The target is a LexA repressor DNA-binding domain-containing protein from Halobacteriovorax sp.

Target sequence: MLSIYQEERLKEKKTYPKMREIGVFIRKFSREHGYAPSYRDLQDGCDISSTSVVQFYLNKMRGEGLLFYANGVSRTVRLTDDGKRIFNV

Starting antibody Fv, with VH and VL each numbered sequentially: VH: QVQLVQSGAEVKKPGASVKVSCKASGYTFNTGSVHWVRQAPGQGLEWIGKIILRSGGTHFNQKFEDRATLTVDRSTSTVYMELSSLRSEDTAVYYCAKRKNVFRFYWGQGTTVTVSS VL: DIQMTQSPSSLSASVGDRVTITCRTSGNIDYDLAWYQQKPGKAPKLLIYNADTLEDAVPSRFSGSGSGTDYTLTISSLQPEDFATYYCQHNGVYYMTFGGGTKVEIK

Modelled complex:
């Protein structure tokens, strides 16, 4: 569980706006399709230049406790309860 | 900042086709998507479809699926919307809208298409 | 796909009035709703995204609220430049949809 202090520091990061876009898109995609987005789905849906940049954000978001995914396995990304609360989804 | 400039007004007869262009200023035109939206005189905004710029993949409003074609020319940073088998009810202003991000769009200035006998 | 029902379809108001426009969605959209203003002959202009977040340079008299399937745009004190048509809008993964619009006219 992220504290109020941890949440405030997260939202101050320059990477936060894109993290929020990714979080919103993950929730929306999963709701509409019943399965998780791929890296290509995230690239296209969040206006990201490459799947390497997608990987960077997913690693960072997992490290912040906002989402989970299994290394090397496609379509496993999902928001944690903290991620859903922080992204208001 | 991205600017979208659309082609000029068109007058067409029923049964013809129209092809509207939407040119983006700036750099790389290979991320995100472009949507097409129209507005008949005195009516609301109606979504036609989108094209994913990386892949050229398209998705359409079912109403237009059989008559609309979306394409991209990356060398000129231009997307095209073609609508075939035109009817008088296709008279509208046609807008392109490029995603700025998940929430926001840049809009073109609009292209008036008039379909009349 | 999500459908948007916007009300009222038109309203008449005076400068200084508080104006409220509603948008109802056919399913939960998790605050993923935008409000646009459109004046004749112009492309739509974004006012609010994520239900309650003002776009840059949009006056603070505009506000958005709501959750689930019910959303509201409020203009706290109507100004002469606010006479326009307003649309709610939602983006699905592969589609875009608009409410029917609300024309705000001078009384």
């Amino acid at each position: 569980m992220l504290s109020i202090y941890q949440e405030e520091r997260l939202k101050e990061k320059k990477t936060y706006p894109k993290m929020r876009e990714i979080g919103v898109f993950i929730r929306k995609f999963s709701r509409e399709h019943g399965y998780a987005p791929s890296y290509r789905d995230l690239q296209d849906g969040c206006d990201i230049s490459s799947t390497s940049v997608v990987q960077f954000y997913l690693n960072k978001m997992r490290g912040e406790g906002l989402l989970f995914y299994a290394n090397g396995v496609s379509r496993t990304v999902r928001l944690t309860d903290d991620g859903k609360r922080i992204f208001n989804v | 900042q991205v600017q979208l400039v659309q082609s000029g007004a068109e007058v067409k007869k029923p049964g013809a086709s129209v092809k509207v262009s939407c040119k983006a200023s700036g750099y790389t035109f290979n991320t995100g998507s472009v949507h097409w939206v129209r507005q008949a005189p005195g009516q609301g905004l109606e979504w036609i479809g989108k094209i994913i710029l990386r892949s050229g993949g398209t998705h359409f409003n079912q109403k237009f699926e059989d008559r609309a074609t979306l394409t991209v020319d990356r060398s000129t940073s231009t997307v095209y919307m073609e609508l075939s088998s035109l009817r008088s009810e296709d008279t509208a202003v046609y807008y392109c809208a490029k995603r700025k991000n998940v929430f926001r769009f840049y809009w073109g200035q609009g292209t008036t298409v008039t379909v009349s006998s | 796909d999500i459908q948007m029902t916007q009300s009222p379809s038109s309203l008449s108001a005076s400068v200084g009035d508080r104006v409220t426009i509603t948008c109802r969605t056919s399913g939960n959209i998790d605050y993923d709703l935008a409000w646009y203003q459109q004046k004749p002959g112009k492309a739509p202009k974004l006012l609010i995204y994520n239900a309650d977040t003002l776009e840059d340079a949009v006056p603070s008299r505009f506000s958005g609220s709501g959750s689930g399937t019910d959303y509201t745009l409020t203009i706290s004190s109507l100004q002469p430049e606010d006479f326009a048509t307003y649309y709610c809008q939602h983006n699905g993964v592969y589609y875009m949809t608009f409410g029917g619009g609300t024309k705000v006219e001078i009384k």

All structures and binding effects described here are computed rather than measured.

Would I regret ordering VH N101→D with VL Y31→S and G92→I, binding-wise? Probably; predicted binding gets far worse than for the starting design, which remains the template, the best design so far. VH N101 rests against target E21, so an aspartate there may be repelled. VL Y31 also gives up the ring that lay against target N88. The variant has no reliable pose, leaving the cause uncertain.

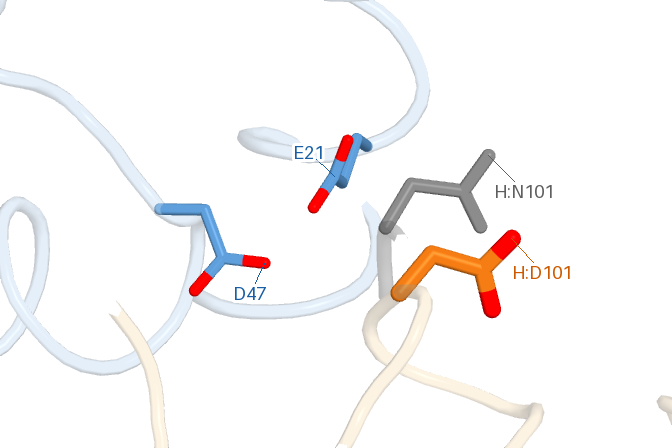
VH N101→D near target E21 and D47, with the old side chain gray, the new one orange and target residues blue. In every panel, a dashed line is a polar contact in that particular model; some don't hold up in repeat predictions, and the text doesn't count them.

What happens to affinity when VH V34→I, I52→E and S55→P are introduced? Predicted affinity falls sharply. VH I52 packs against target D44, and glutamate keeps that contact while bringing two negative charges together, a plausible penalty. The other edited positions make no lasting contact. Elsewhere, VH R99 loses its salt bridge to target D47.

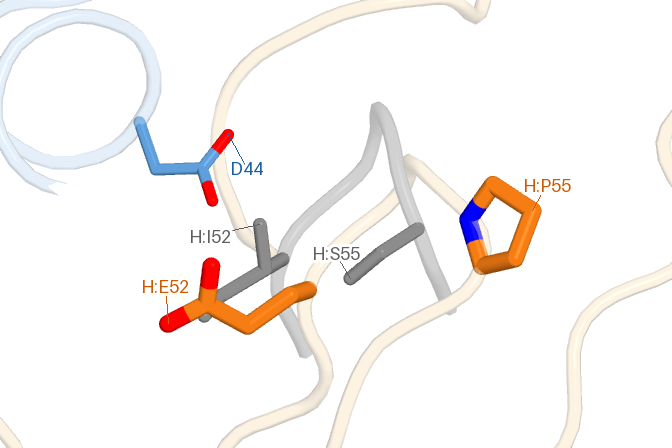
VH I52→E and S55→P with target D44.

Judge the VL D30→Y and G92→S variant: does binding drop? Yes, it is predicted to drop. VL D30, in CDR-L1, forms salt bridges with target R27 and R31 and touches V89, whereas tyrosine only packs against R31. Losing those charge pairs may explain the decline. VL position 92 grazes target K28 and E32 either way.

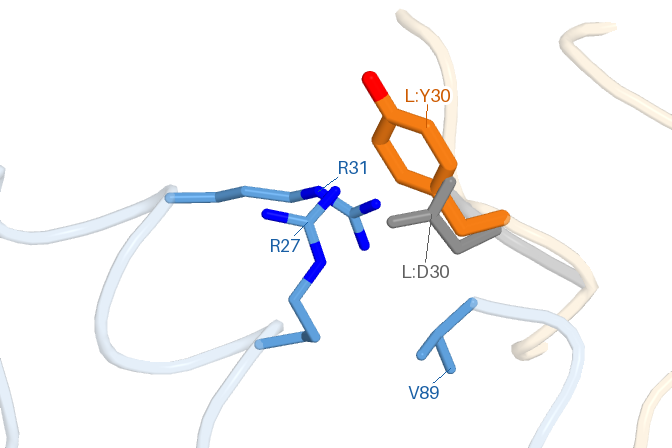
VL D30→Y with target R27, R31 and V89.

Can you tell me how binding shifts, if at all, with VL D30→Y and N91→R? It shifts far downward in the prediction. Tyrosine again sacrifices the salt bridges, while VL R91 keeps the backbone hydrogen bond to target K28. The damage may extend to CDR-H3, where VH R99 loses its salt bridge to target D47 and VH V102 its backbone hydrogen bond to target E21.

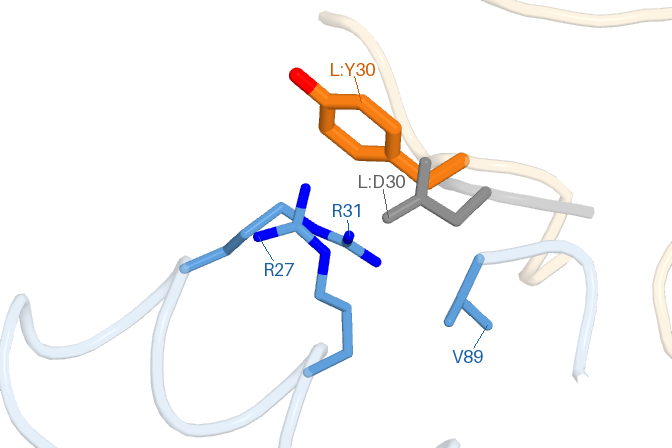
VL D30→Y beside target R27, R31 and V89.

Does VH R99→T with VL D30→Y and G92→S gain or lose affinity compared with the template? It gains predicted affinity and becomes the new template. The same VL edits were unfavorable by themselves in round three, so the credit goes to VH R99→T. Arginine paired with target D47 and bonded to the backbone of G45. Now threonine hydrogen-bonds to D47, and neighboring VH K98 supplies the salt bridge. The smaller side chain probably lets both residues engage this acid.

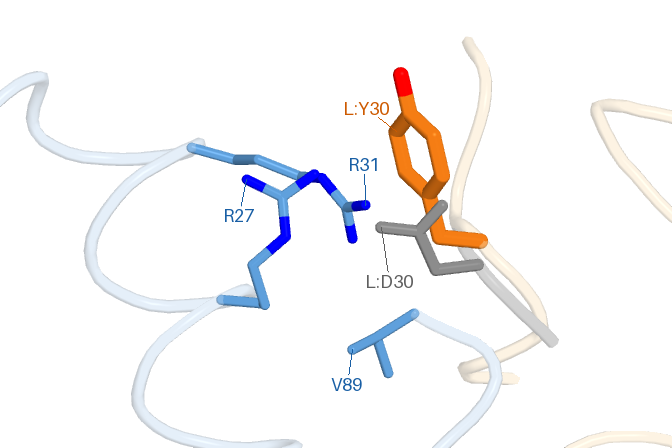
VL D30→Y shown with target R27, R31 and V89.

Would you expect VH I52→T with VL N91→R to destabilise the complex? No, the complex is predicted to be stabilised, and both edits enter the template. VH T52 still packs against target D44, and a small, neutral, polar residue may suit that acid better than isoleucine or glutamate. VL R91 preserves the backbone bond to target K28. It also appeared in the unfavorable fourth round, but neither edit is tested alone.

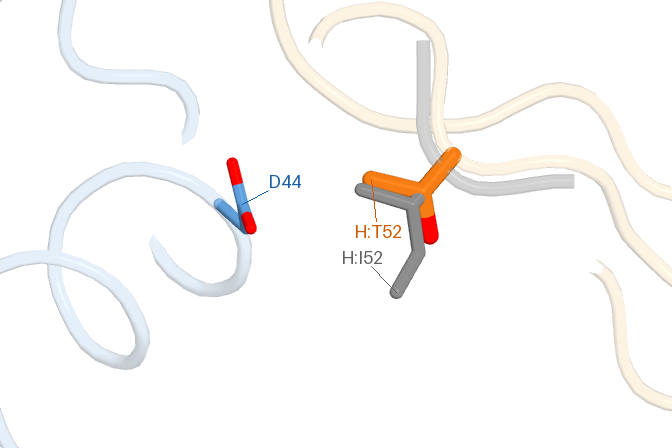
VH I52→T with target D44.

Are VH G32→F and N101→A with VL D52→G and Y94→N edits I'd regret ordering? Probably; computed binding gets much worse, and no dependable pose emerges. In the template, VH N101 touches target E21 and VL Y94 hydrogen-bonds to target H33. VH G32 lies close to target D44 and D47, where a phenyl ring may not fit, though the edits cannot be separated.

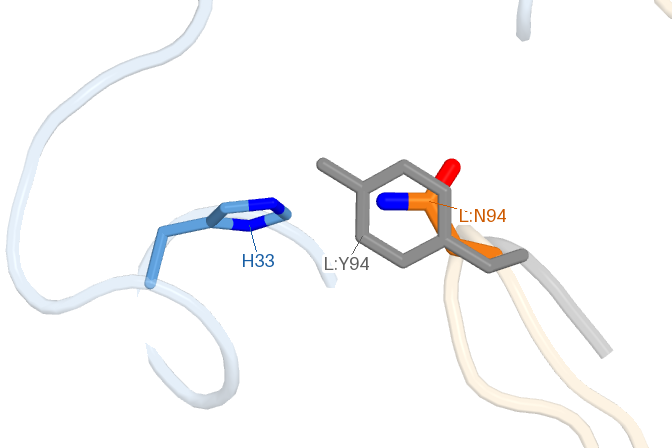
VL Y94→N with target H33.

What happens to affinity when VH K98→I and T99→N are introduced? Modelled affinity falls steeply. Both the salt bridge and the hydrogen bond to target D47 disappear, and neither replacement holds a contact. Together with round five, this suggests that the CDR-H3 pair is an anchor. Asparagine can form hydrogen bonds too, but here it does not reproduce threonine's.

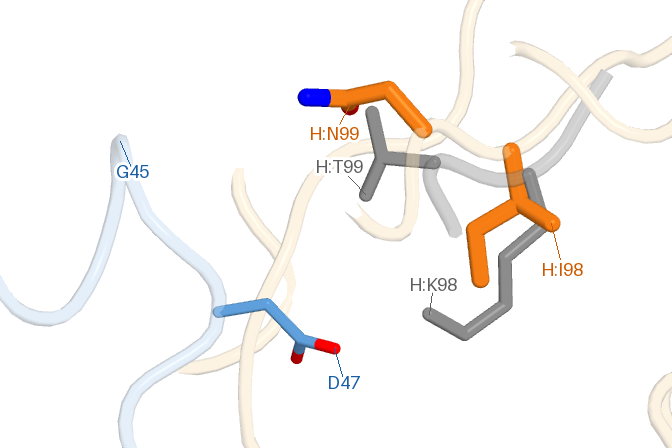
VH K98→I and T99→N with target G45 and D47.

Judge VH R54→L with VL Y31→W: does binding drop? Yes, predicted binding drops a long way. Leucine cannot keep arginine's salt bridge to target D44 and meets D47 instead, in a shifted pose where VH K98 loses its own salt bridge. VL W31 finds no stable partner. Giving up positive charge at this acidic patch is a likely cost.

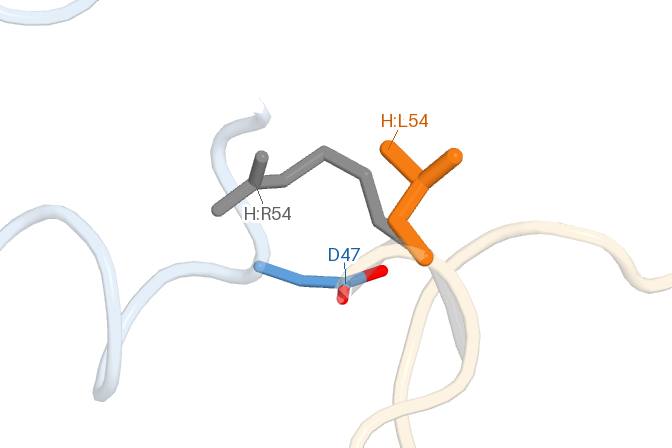
VH R54→L with target D47, the old binder laid onto the new pose.

How does binding shift, if at all, with VH V102→G and VL D32→A? It shifts strongly downward by computation, and the variant cannot be placed with confidence. VH V102 packs against target E21 and C46, while VL D32 forms a salt bridge with target K28. The edits remove the groups responsible, and glycine may also loosen CDR-H3. Either loss could matter.

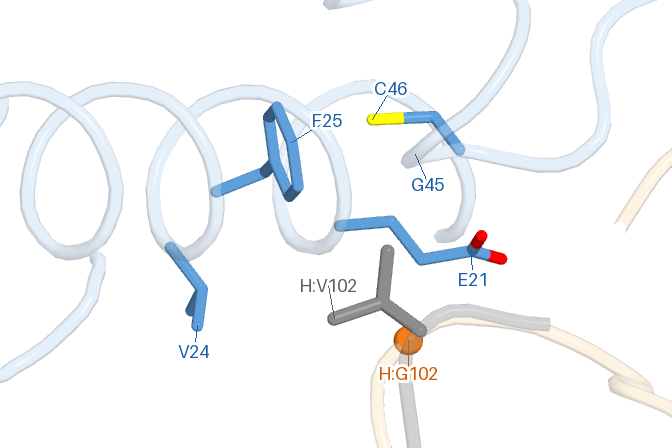
VH V102→G with target E21, V24, F25, G45 and C46, the variant laid onto the template's pose.

Does the VL D52→V and Y94→G variant gain or lose affinity? Neither; predicted affinity is about conserved, and the template stays. VL D52 only brushed target N88, but VL Y94 both packed against and hydrogen-bonded to target H33. Those contacts appear dispensable, although new packing elsewhere, including VL Y31 against target N88, may compensate.

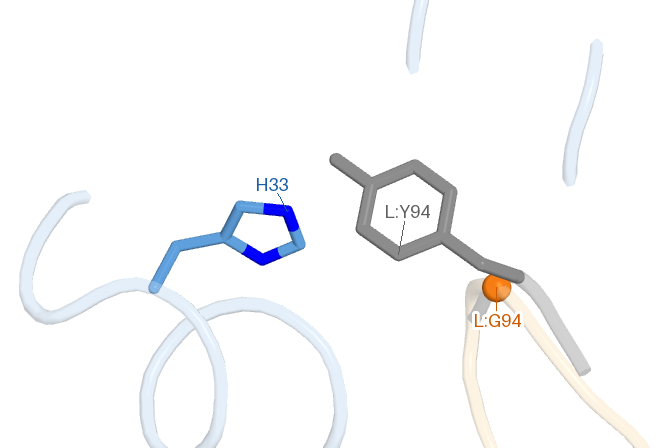
VL Y94→G with target H33.

Would you expect VH T99→Y, N101→D and V102→H with VL D52→N to destabilise the complex? Yes, it is predicted to be greatly destabilised. The CDR-H3 contacts rearrange: VH Y99 hydrogen-bonds to target E21 instead of D47, and VH H102 packs against target P17 and K18 instead of E21 and C46. VH D101 bonds to target D47 through backbone but brings a like charge close. Added bulk and repulsion plausibly outweigh the new contacts.

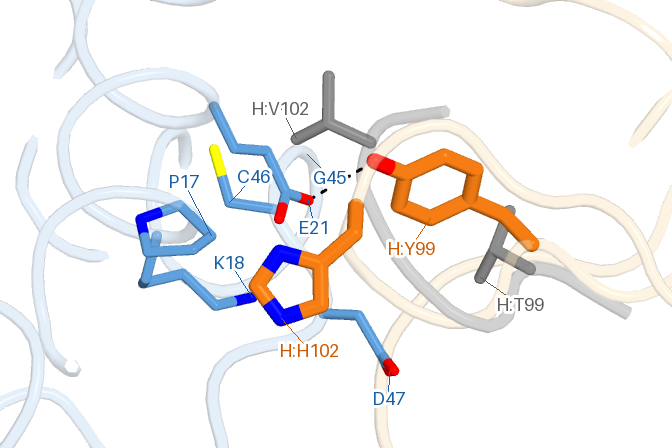
VH T99→Y and V102→H with target P17, K18, E21, C46 and D47, the old binder laid onto the new pose.

Would I regret ordering VH T52→S and R54→D with VL Y31→W and S92→G? Probably; expected binding gets far worse. Both CDR-H2 positions let go of target D44, whereas the edited VL residues had little contact to lose. Reversing the charge at VH position 54 is the likeliest cause, since aspartate would repel the acid that arginine attracted.

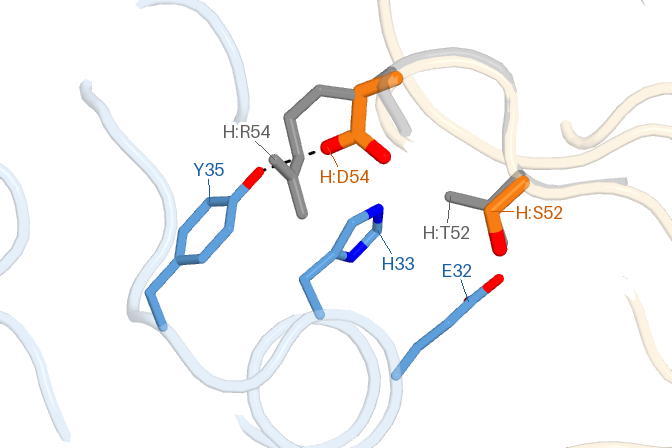
VH T52→S and R54→D with target E32, H33 and Y35, the old binder laid onto the new pose.

What happens to affinity with VH T31→D and F103→D plus VL Y30→R and Y49→V? Predicted affinity falls heavily. No trustworthy pose results, so only the template offers clues. VH D31 would face target D47, and VL R30 would face target R31, both like-charge pairings. VH F103→D also removes a ring that packs against target R20, E21 and V24.

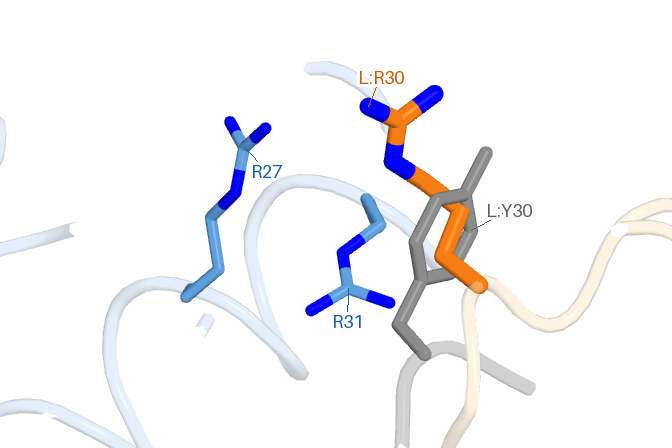
VL Y30→R with target R27 and R31.

Judge VH R104→S with VL T53→D, Y94→T and M96→L: does binding drop? No, predicted binding climbs, and all four edits join the template. In CDR-L2, VL position 53 trades a hydrogen bond to target R20 for a salt bridge, and VH V102 gains packing against target V24. VL T94 gives up target H33, a loss already tolerated in round eleven. The other two edited positions have no persistent contact. The salt bridge is an appealing explanation, but no variant isolates it.

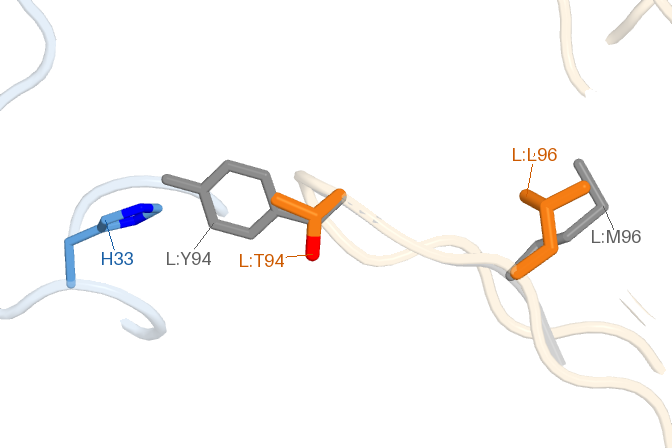
VL Y94→T and M96→L with target H33.

Can you tell me how binding shifts with VH R54→L and N101→I plus VL Y49→N and D53→S? It shifts far downward in the prediction, with no convincing pose. The edits strip the charges that VH R54 offered target D44 and VL D53 offered target R20, and replace VH N101 beside target E21. Losing salt bridges on both chains probably contributes.

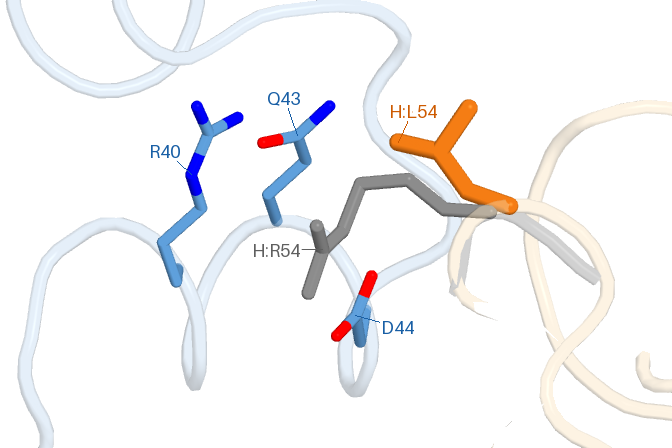
VH R54→L with target R40, Q43 and D44, the variant laid onto the template's pose.

The best design is the template from round fifteen, predicted to bind far better than the start. It carries VH I52→T, R99→T and R104→S, with VL D30→Y, T53→D, N91→R, G92→S, Y94→T and M96→L.

Its sequence: VH: QVQLVQSGAEVKKPGASVKVSCKASGYTFNTGSVHWVRQAPGQGLEWIGKITLRSGGTHFNQKFEDRATLTVDRSTSTVYMELSSLRSEDTAVYYCAKTKNVFSFYWGQGTTVTVSS VL: DIQMTQSPSSLSASVGDRVTITCRTSGNIYYDLAWYQQKPGKAPKLLIYNADDLEDAVPSRFSGSGSGTDYTLTISSLQPEDFATYYCQHRSVTYLTFGGGTKVEIK

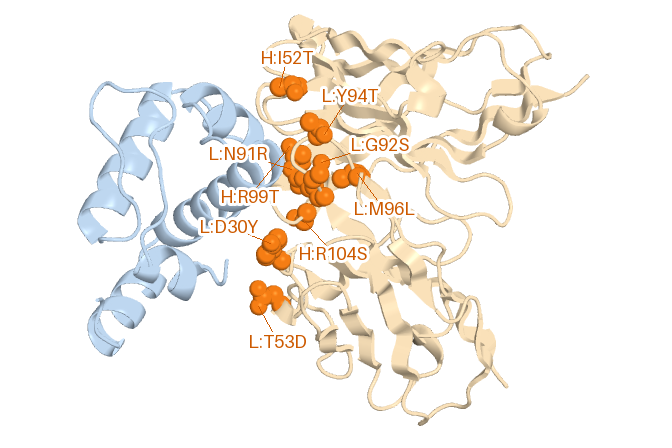
The whole final complex, with the target pale blue, the binder pale orange and side chains that differ from the start as orange spheres.

The predictions favor a binder that matches this target's charges patch by patch. Target D47 is best served by a lysine and a small hydrogen-bond donor, VH K98 and T99, the most directly supported preference. Target D44 suits a positive VH R54 beside a small, neutral VH T52. The target's basic R20 and K28 pair with acids at VL positions 53 and 32.

The favored packing is hydrophobic, with VH V102 and F103 around target V24, and VL V93, which is never varied, against target F25 and F29. The aromatic ring at VL position 94 appears optional. Although the evidence comes from combined edits, the predictions argue against acids at VH positions 31, 52, 54, 101 and 103, bulky residues at VH position 99, and removing the CDR-H3 side chains that pack against the target.